Substitutions in a minibinder against an Alienimonas putative restriction endonuclease domain-containing protein

The starting design is a helical 67-residue minibinder that lies against its target, a putative restriction endonuclease domain-containing protein from Alienimonas, mainly through its fourth helix. All structures and binding outcomes here are computed, not measured.

Target, possibly a single domain: MPQLDKRPAPRRPTVLRGVTWDEYVAMRAKPENAHVKLTYDGPAGGLLEIEMPNGSLHESVGWWLGLLIAAFTEERRIAVRGVGSLTQSRADLQRGLESDLCYYVASLPNLRDRNRIDLQAGDPPPDLCVEVDVTSLGVAKLPIYAALGVPEVWVWADETLTVHRRNGDEGYEVAAESGELPGFPVAFAAELIARRDEAEHFDLLKEWRSAVRPGEHGGAN

Starting binder: MSEELKKELKEAKRKGKGSFDEYFDEGYEELKKYSEEDIDSMPSGELLQLVIAILKEAQRREERRRR

Co-folded model of the target and the binder:
Amino acid sequence: MPQLDKRPAPRRPTVLRGVTWDEYVAMRAKPENAHVKLTYDGPAGGLLEIEMPNGSLHESVGWWLGLLIAAFTEERRIAVRGVGSLTQSRADLQRGLESDLCYYVASLPNLRDRNRIDLQAGDPPPDLCVEVDVTSLGVAKLPIYAALGVPEVWVWADETLTVHRRNGDEGYEVAAESGELPGFPVAFAAELIARRDEAEHFDLLKEWRSAVRPGEHGGAN
Amino acid sequence: MSEELKKELKEAKRKGKGSFDEYFDEGYEELKKYSEEDIDSMPSGELLQLVIAILKEAQRREERRRR
């Protein structure tokens, strides 16, 4: 009998080798590819990773992370600009990608035009990028992020949220806390997302907002 | 890149469904539209777009088989 409770398995990403920058740029520019994620690393041998849109279960984690970040920044009155489909690429680096989520926070005032962000034209990279369900079989994304100068990358894998903060020009270190969103409760966010199928979104959001809302008179009590 | 990828696609065509990577097998109907001669003559940009088209077909079929 067919298995009715089978969950979607993560796909192996498709990785091609020997792809030129011009081929990557041409592929990225095609409107029919707008919803496909492309990760390109020229220095690593012209690697091109192709990721089709994720299934509904995997996309729910991305949706939840976005929801929790939005609620946190609202409660803390942190100005933020989320840019969901931004291509982060530079010809001088021969590298490019799109994050699952990305945000301007600290560098938001440095954008020349918030409606036309272009790293090729000299705009800063996002301050925070989020990757959901990164596999070790795909193109390594942290070296690309480091080259672009992204200060902080969050990785969701194995029901765990890990914060990577940039430490030097080519690397990241795992951190217990976010630098870009100070006070963001990383472990609680992961615990709450793990319960996403066990409660209604509005009940989980109520828990979240209660935890992240700043106290009016903290130490005065 | 081009010559190796062309070899893989032609081998998949010759062996038919069920003889290649399981994911590519689900996209076989898209691959089937092209002859080996078509594949051999493809510029690299078209070849890359064919790979994406195969992946789109494979994803579409997998989603229709959800239970």
């Amino acid at each position: 009998m067919p298995q009715l409770d089978k969950r979607p398995a993560p796909r192996r990403p498709t990785v091609l080798r020997g792809v030129t920058w011009d081929e990557y740029v041409a592929m990225r520019a095609k409107p029919e590819n707008a919803h496909v994620k492309l990760t390109y690393d020229g220095p690593a041998g012209g690697l091109l990773e192709i990721e089709m849109p994720n299934g509904s279960l995997h996309e729910s984690v991305g949706w939840w992370l976005g929801l929790l970040i939005a609620a946190f920044t609202e409660e803390r009155r942190i100005a933020v600009r989320g840019v969901g489909s931004l291509t982060q690429s530079r010809a001088d680096l021969q590298r490019g990608l799109e994050s699952d989520l990305c945000y301007y926070v600290a560098s938001l005032p440095n954008l020349r035009d918030r409606n036309r962000i272009d790293l090729q034209a000299g705009d800063p990279p996002p301050d925070l990028c989020v990757e959901v369900d990164v596999t070790s079989l795909g193109v390594a994304k942290l070296p690309i992020y480091a080259a672009l100068g992204v200060p902080e990358v969050w990785v969701w894998a194995d029901e765990t949220l890990t914060v990577h903060r940039r430490n030097g020009d080519e690397g990241y270190e795992v951190a217990a806390e976010s630098g870009e969103l100070p006070g963001f409760p990383v472990a609680f966010a992961a615990e709450l997302i793990a319960r996403r199928d066990e409660a209604e979104h509005f009940d989980l959001l109520k828990e979240w907002r209660s935890a992240v809302r700043p106290g009016e008179h903290g130490g005065a009590n | 890149m081009s010559e190796e990828l062309k070899k893989e696609l032609k081998e998949a065509k010759r062996k038919g469904k069920g003889s290649f990577d399981e994911y590519f097998d689900e996209g076989y109907e898209e691959l089937k539209k092209y002859s080996e001669e078509d594949i051999d003559s493809m510029p690299s940009g078209e070849l890359l777009q064919l790979v994406i088209a195969i992946l789109k077909e494979a994803q579409r079929r997998e989603e229709r088989r959800r239970r």

Binder Leu48, Ile52 and Leu55 cover a largely nonpolar surface formed by target Thr14, Val19, Met27, Ile50 and Met52. Around them, binder Ser44, Gln49, Lys56 and Gln59 make hydrogen bonds, Tyr23 and Glu62 engage target Arg11, and binder Met1 rests along target residues 17 to 19. Each trial alters the baseline, the best design so far.

Trial 1. Taken together, Leu55 to Ile and Arg67 to Val are predicted to disfavor binding. Ile55 keeps target Thr14 and Ile50 but loses Met52, perhaps because branching nearer the backbone alters its reach. Binder position 67 has no lasting contact in either form. The baseline stands.

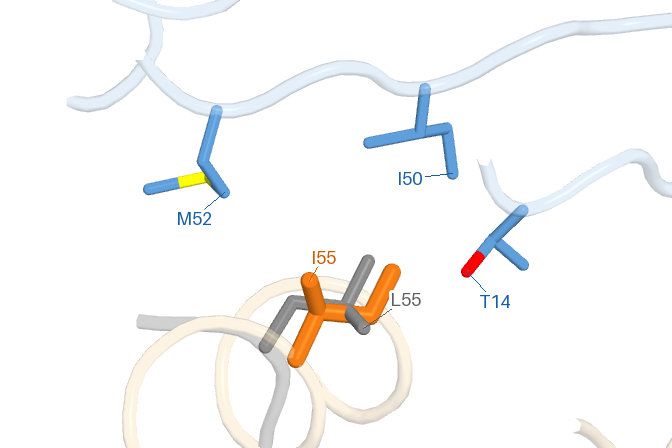
Leu55 to Ile beside target Thr14, Ile50 and Met52, with the old side chain gray, the new one orange and target residues blue. Here and below, any dashes link polar atoms that lie close in one sampled model; the description keeps to bonds found in a majority of the models.

Trial 2. The variant with Ser19 to Gly and Leu48 to Ile is predicted to bind more strongly and becomes the baseline. Ile48 retains target Val19, Glu23 and Met27 and adds Leu16, although binder Ile52 loses target Met27. Better nonpolar fit is a plausible cause, but Gly19, in a loop without stable target contacts, may also contribute.

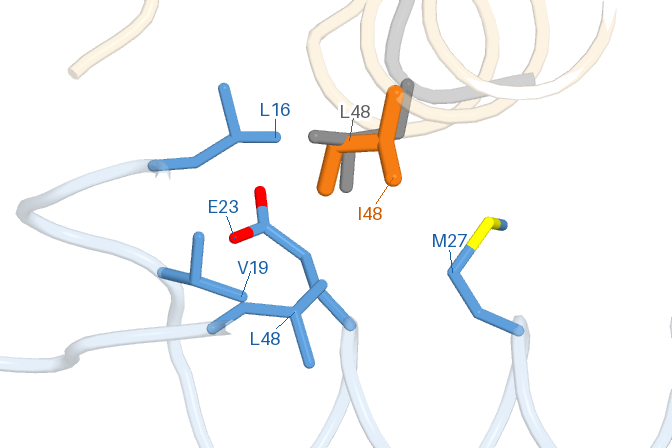
Binder Leu48 to Ile among target Leu16, Val19, Glu23, Met27 and Leu48.

Trial 3. For Met1 to Tyr with Glu62 to Gln, the prediction is a loss in affinity. Tyr1 preserves the contacts with target Arg17, Gly18 and Val19 and adds a hydrogen bond to Glu23. Neutral Gln62, however, gives up the salt bridge to target Arg11, which may outweigh that addition. Neither substitution is kept.

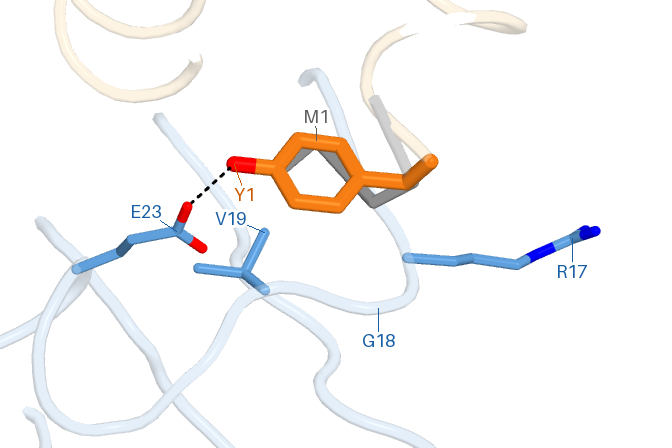
Met1 to Tyr near target Arg17, Gly18, Val19 and Glu23.

Trial 4. Together, Gln49 to His and Ile52 to Tyr are predicted to disfavor binding strongly, and both are dropped. Previously, Gln49 hydrogen-bonded to target Asn33, and Ile52 lay against target Asn33 and Ile50. The variant cannot be placed reliably, so its contacts are unknown, though two rings might crowd this area.

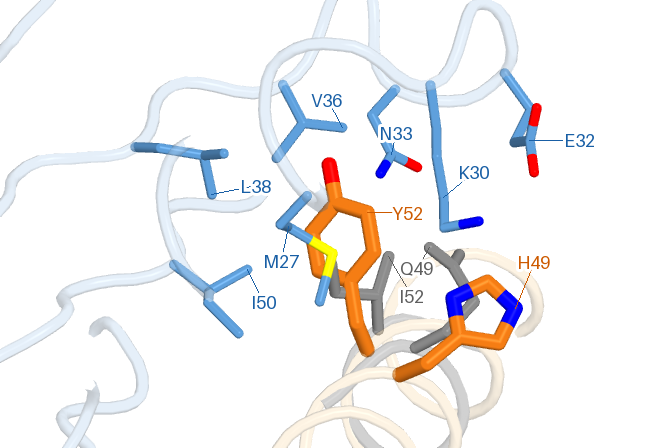
Ile52 to Tyr and Gln49 to His near target Met27, Asn33 and Ile50.

Trial 5. The variant with Gly45 to Phe and Lys56 to Phe is expected to bind about as strongly as the baseline, which stays. Phe45 turns a marginal contact with target Met27 into real packing. Phe56 keeps target Met52 and trades a hydrogen bond to the Glu32 backbone for contact with Val36. Binder Gln49 gains target Lys30, while binder Leu5 loses target Leu16. These changes may cancel.

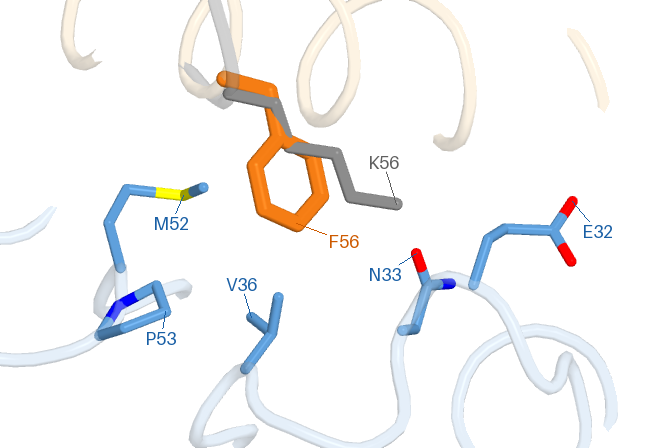
Lys56 to Phe beside target Glu32, Val36 and Met52.

Trial 6. Leu5 to Ile with Tyr23 to Gly gives a predicted loss in affinity and is not adopted. Ile5 still meets target Leu16, but Gly23 only grazes target Arg11, where tyrosine provided packing and a hydrogen bond. Removing the ring is the likelier cause, and glycine may also loosen the binder's second helix.

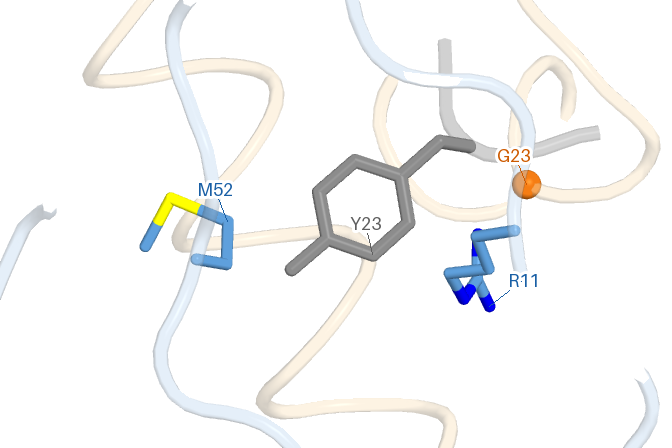
Tyr23 to Gly near target Arg11 and Met52.

Trial 7. In combination, Ile48 to Ala and Gln59 to Ile are predicted to weaken binding greatly, leaving the baseline unchanged. Small Ala48 retains only target Met27, probably leaving the patch underfilled. Ile59 touches target Met52 but cannot replace glutamine's hydrogen bond to the Pro53 backbone. The binder shifts, gaining target Val36 through Ile52 but losing the Ser44 bond to target Glu23 and part of the Met1 contact.

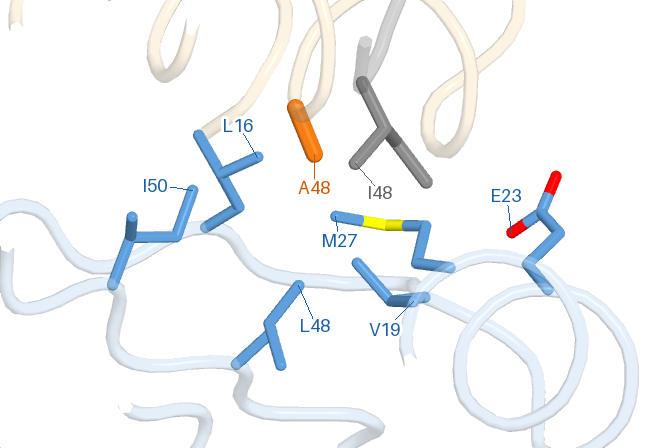
Ile48 to Ala among target Leu16, Val19, Glu23 and Met27.

Trial 8. The variant with Leu5 to Phe and Gln49 to Ile is predicted to bind far less strongly and is discarded. No dependable binding geometry emerges. Isoleucine cannot reproduce glutamine's hydrogen bond to target Asn33, and phenylalanine may be too bulky where leucine met target Leu16, but neither explanation is established.

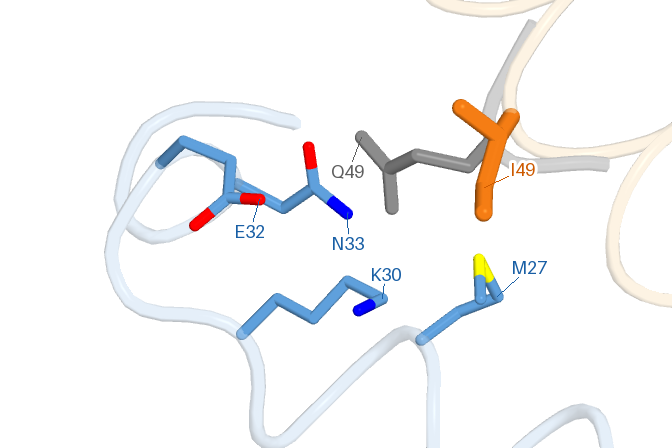
Gln49 to Ile near target Met27, Lys30, Glu32 and Asn33.

Trial 9. For Met1 to Ile with Ile48 to Asn, a large loss in affinity is predicted, and the baseline holds. Ile1 merely brushes target Gly18, losing Arg17 and Val19. Asn48 keeps target Leu16 and Met27 but loses Val19 and Glu23, while binder Ile52 regains target Met27. Like alanine, polar asparagine seems a poor filler for this hydrophobic patch.

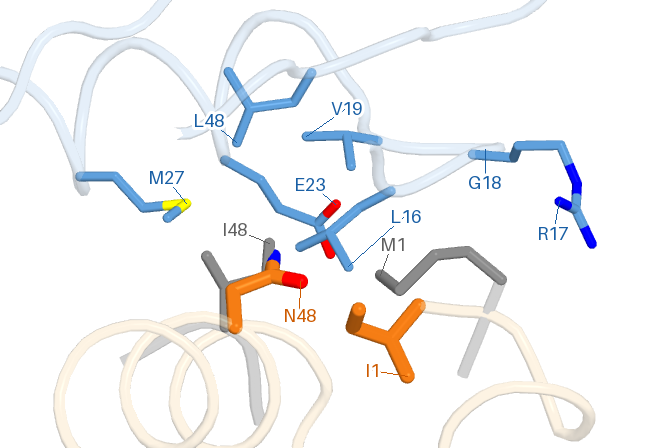
Ile48 to Asn and Met1 to Ile near target Leu16, Gly18, Val19 and Met27.

Trial 10. Taken together, Leu5 to Gln and Lys56 to Pro are predicted to disfavor binding strongly and are set aside. Gln5 keeps target Leu16 and adds hydrogen bonds to the Val15 and Arg17 backbones. The binder moves, making other new contacts but detaching its Met1. Pro56 keeps target Met52 and loses the bond to Glu32. Because trial 5 tolerates that loss, distortion of the fourth helix by proline is a likelier explanation.

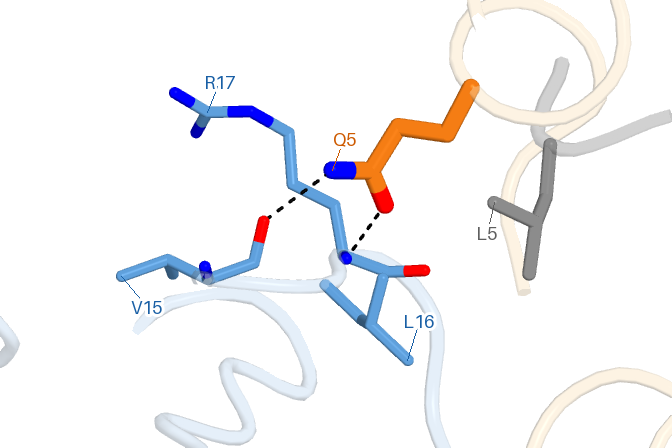
Leu5 to Gln beside target Val15, Leu16 and Arg17.

Trial 11. The variant with Phe24 to Trp and Gly45 to His is expected to bind about as strongly as the baseline and does not replace it. Neither ring at binder position 24 engages the target consistently, and His45, like glycine, only skims target Met27. The added bulk seems to go unused.

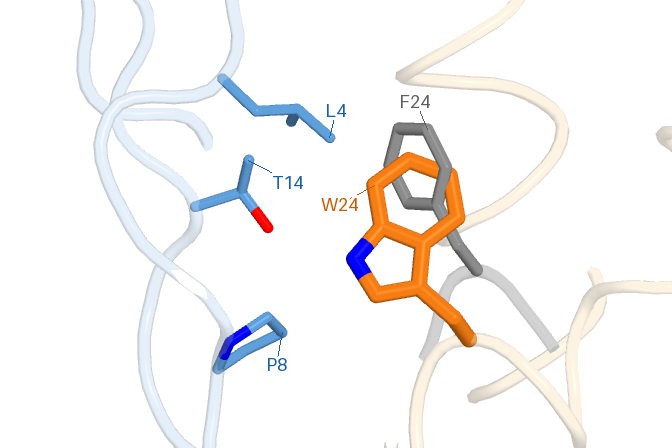
Phe24 to Trp with target Leu4, Pro8 and Thr14.

Trial 12. Leu5 to Arg with Glu62 to Phe gives a large predicted loss in affinity, so neither is retained. The variant's placement is too uncertain to assign contacts. Chemically, it puts a charge where leucine met target Leu16 and removes the acidic partner of target Arg11, and either could be costly.

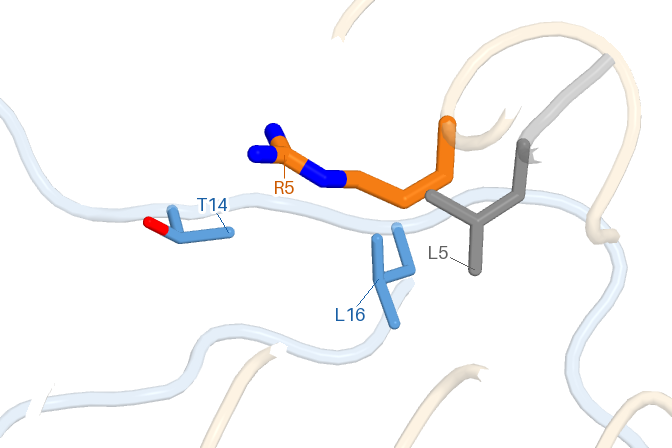
Leu5 to Arg near target Thr14 and Leu16.

Trial 13. Together, Asp21 to Asn and Ala53 to Lys are predicted to favor binding, and both enter the baseline. Asp21 formed a salt bridge with target Arg12. Asn21 instead lies against that residue and hydrogen-bonds to Thr14 and the Arg12 and Pro13 backbones, while binder Phe20 settles against target Thr14 and Leu16. An amide both donates and accepts hydrogen bonds, which may seat this loop better. Position 53 has no persistent contact before or after, though an indirect contribution is possible.

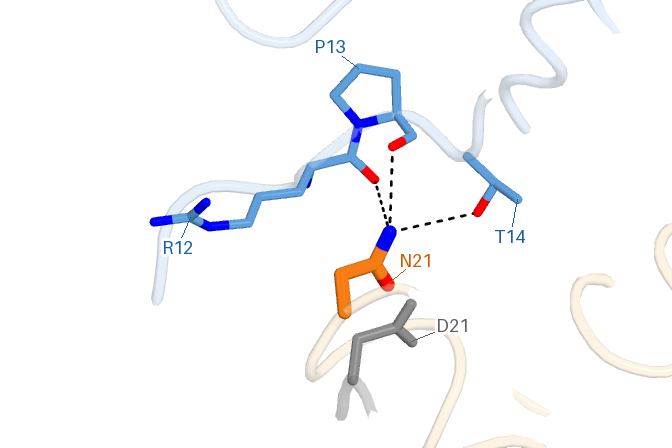
Asp21 to Asn beside target Arg12, Pro13 and Thr14.

Trial 14. The variant with Glu8 to Lys and Arg66 to Gln is predicted to bind more strongly and becomes the baseline. Binder position 8 makes no steady contact either way, and position 66 exchanges a faint contact with target Ser56 for one with target Pro8. The binder shifts, but the contacts do not explain the gain.

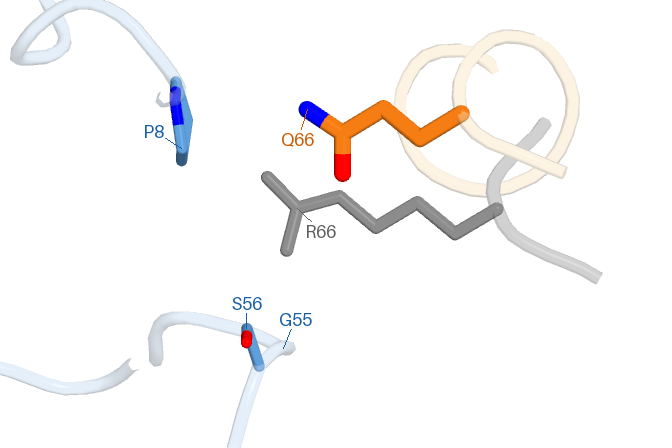
Arg66 to Gln near target Pro8, Gly55 and Ser56.

Trial 15. For Tyr23 to Ile with Gln49 to Arg, the prediction is a large loss in affinity, and the baseline remains. No trustworthy bound arrangement is found. The pair removes the ring lying against target Arg11 and the amide bonded to target Asn33, and their separate effects are unresolved.

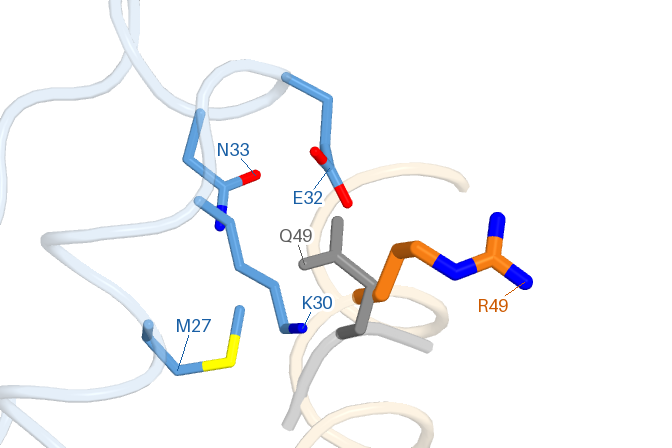
Gln49 to Arg near target Met27, Lys30, Glu32 and Asn33.

The best design comes from trial 14 and carries Glu8 to Lys, Ser19 to Gly, Asp21 to Asn, Leu48 to Ile, Ala53 to Lys and Arg66 to Gln. It is predicted to bind far better than the start, with a confidently modelled interface.

Final binder: MSEELKKKLKEAKRKGKGGFNEYFDEGYEELKKYSEEDIDSMPSGELIQLVIKILKEAQRREERRQR

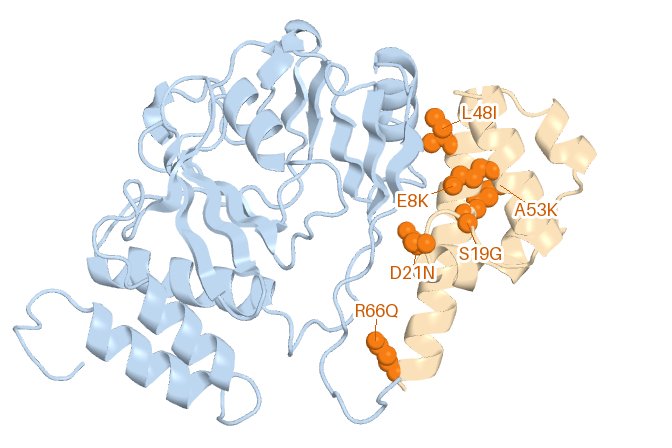
The final complex, with the target pale blue, the binder pale orange and side chains that differ from the start as orange spheres.

Although every substitution is tested in a pair, the predictions broadly favor an aliphatic center: binder Ile48 over target Leu16, Val19 and Met27, Ile52 against target Ile50, and Leu55 reaching target Met52. Binder Met1, Leu5 and Phe20 extend this cover along target residues 14 to 19. Around it, they favor hydrogen-bonding side chains, with binder Asn21 at target residues 12 to 14, Ser44 at target Glu23, Gln49 at target Asn33 and Gln59 at the target Pro53 backbone. Target Arg11 appears best served by aromatic Tyr23 and acidic Glu62. Extra bulk at binder positions 24, 45 and 56 brings no predicted gain. The predictions argue against a small or polar residue at 48, proline at 56, and replacing Leu5, Tyr23, Gln49 or Glu62.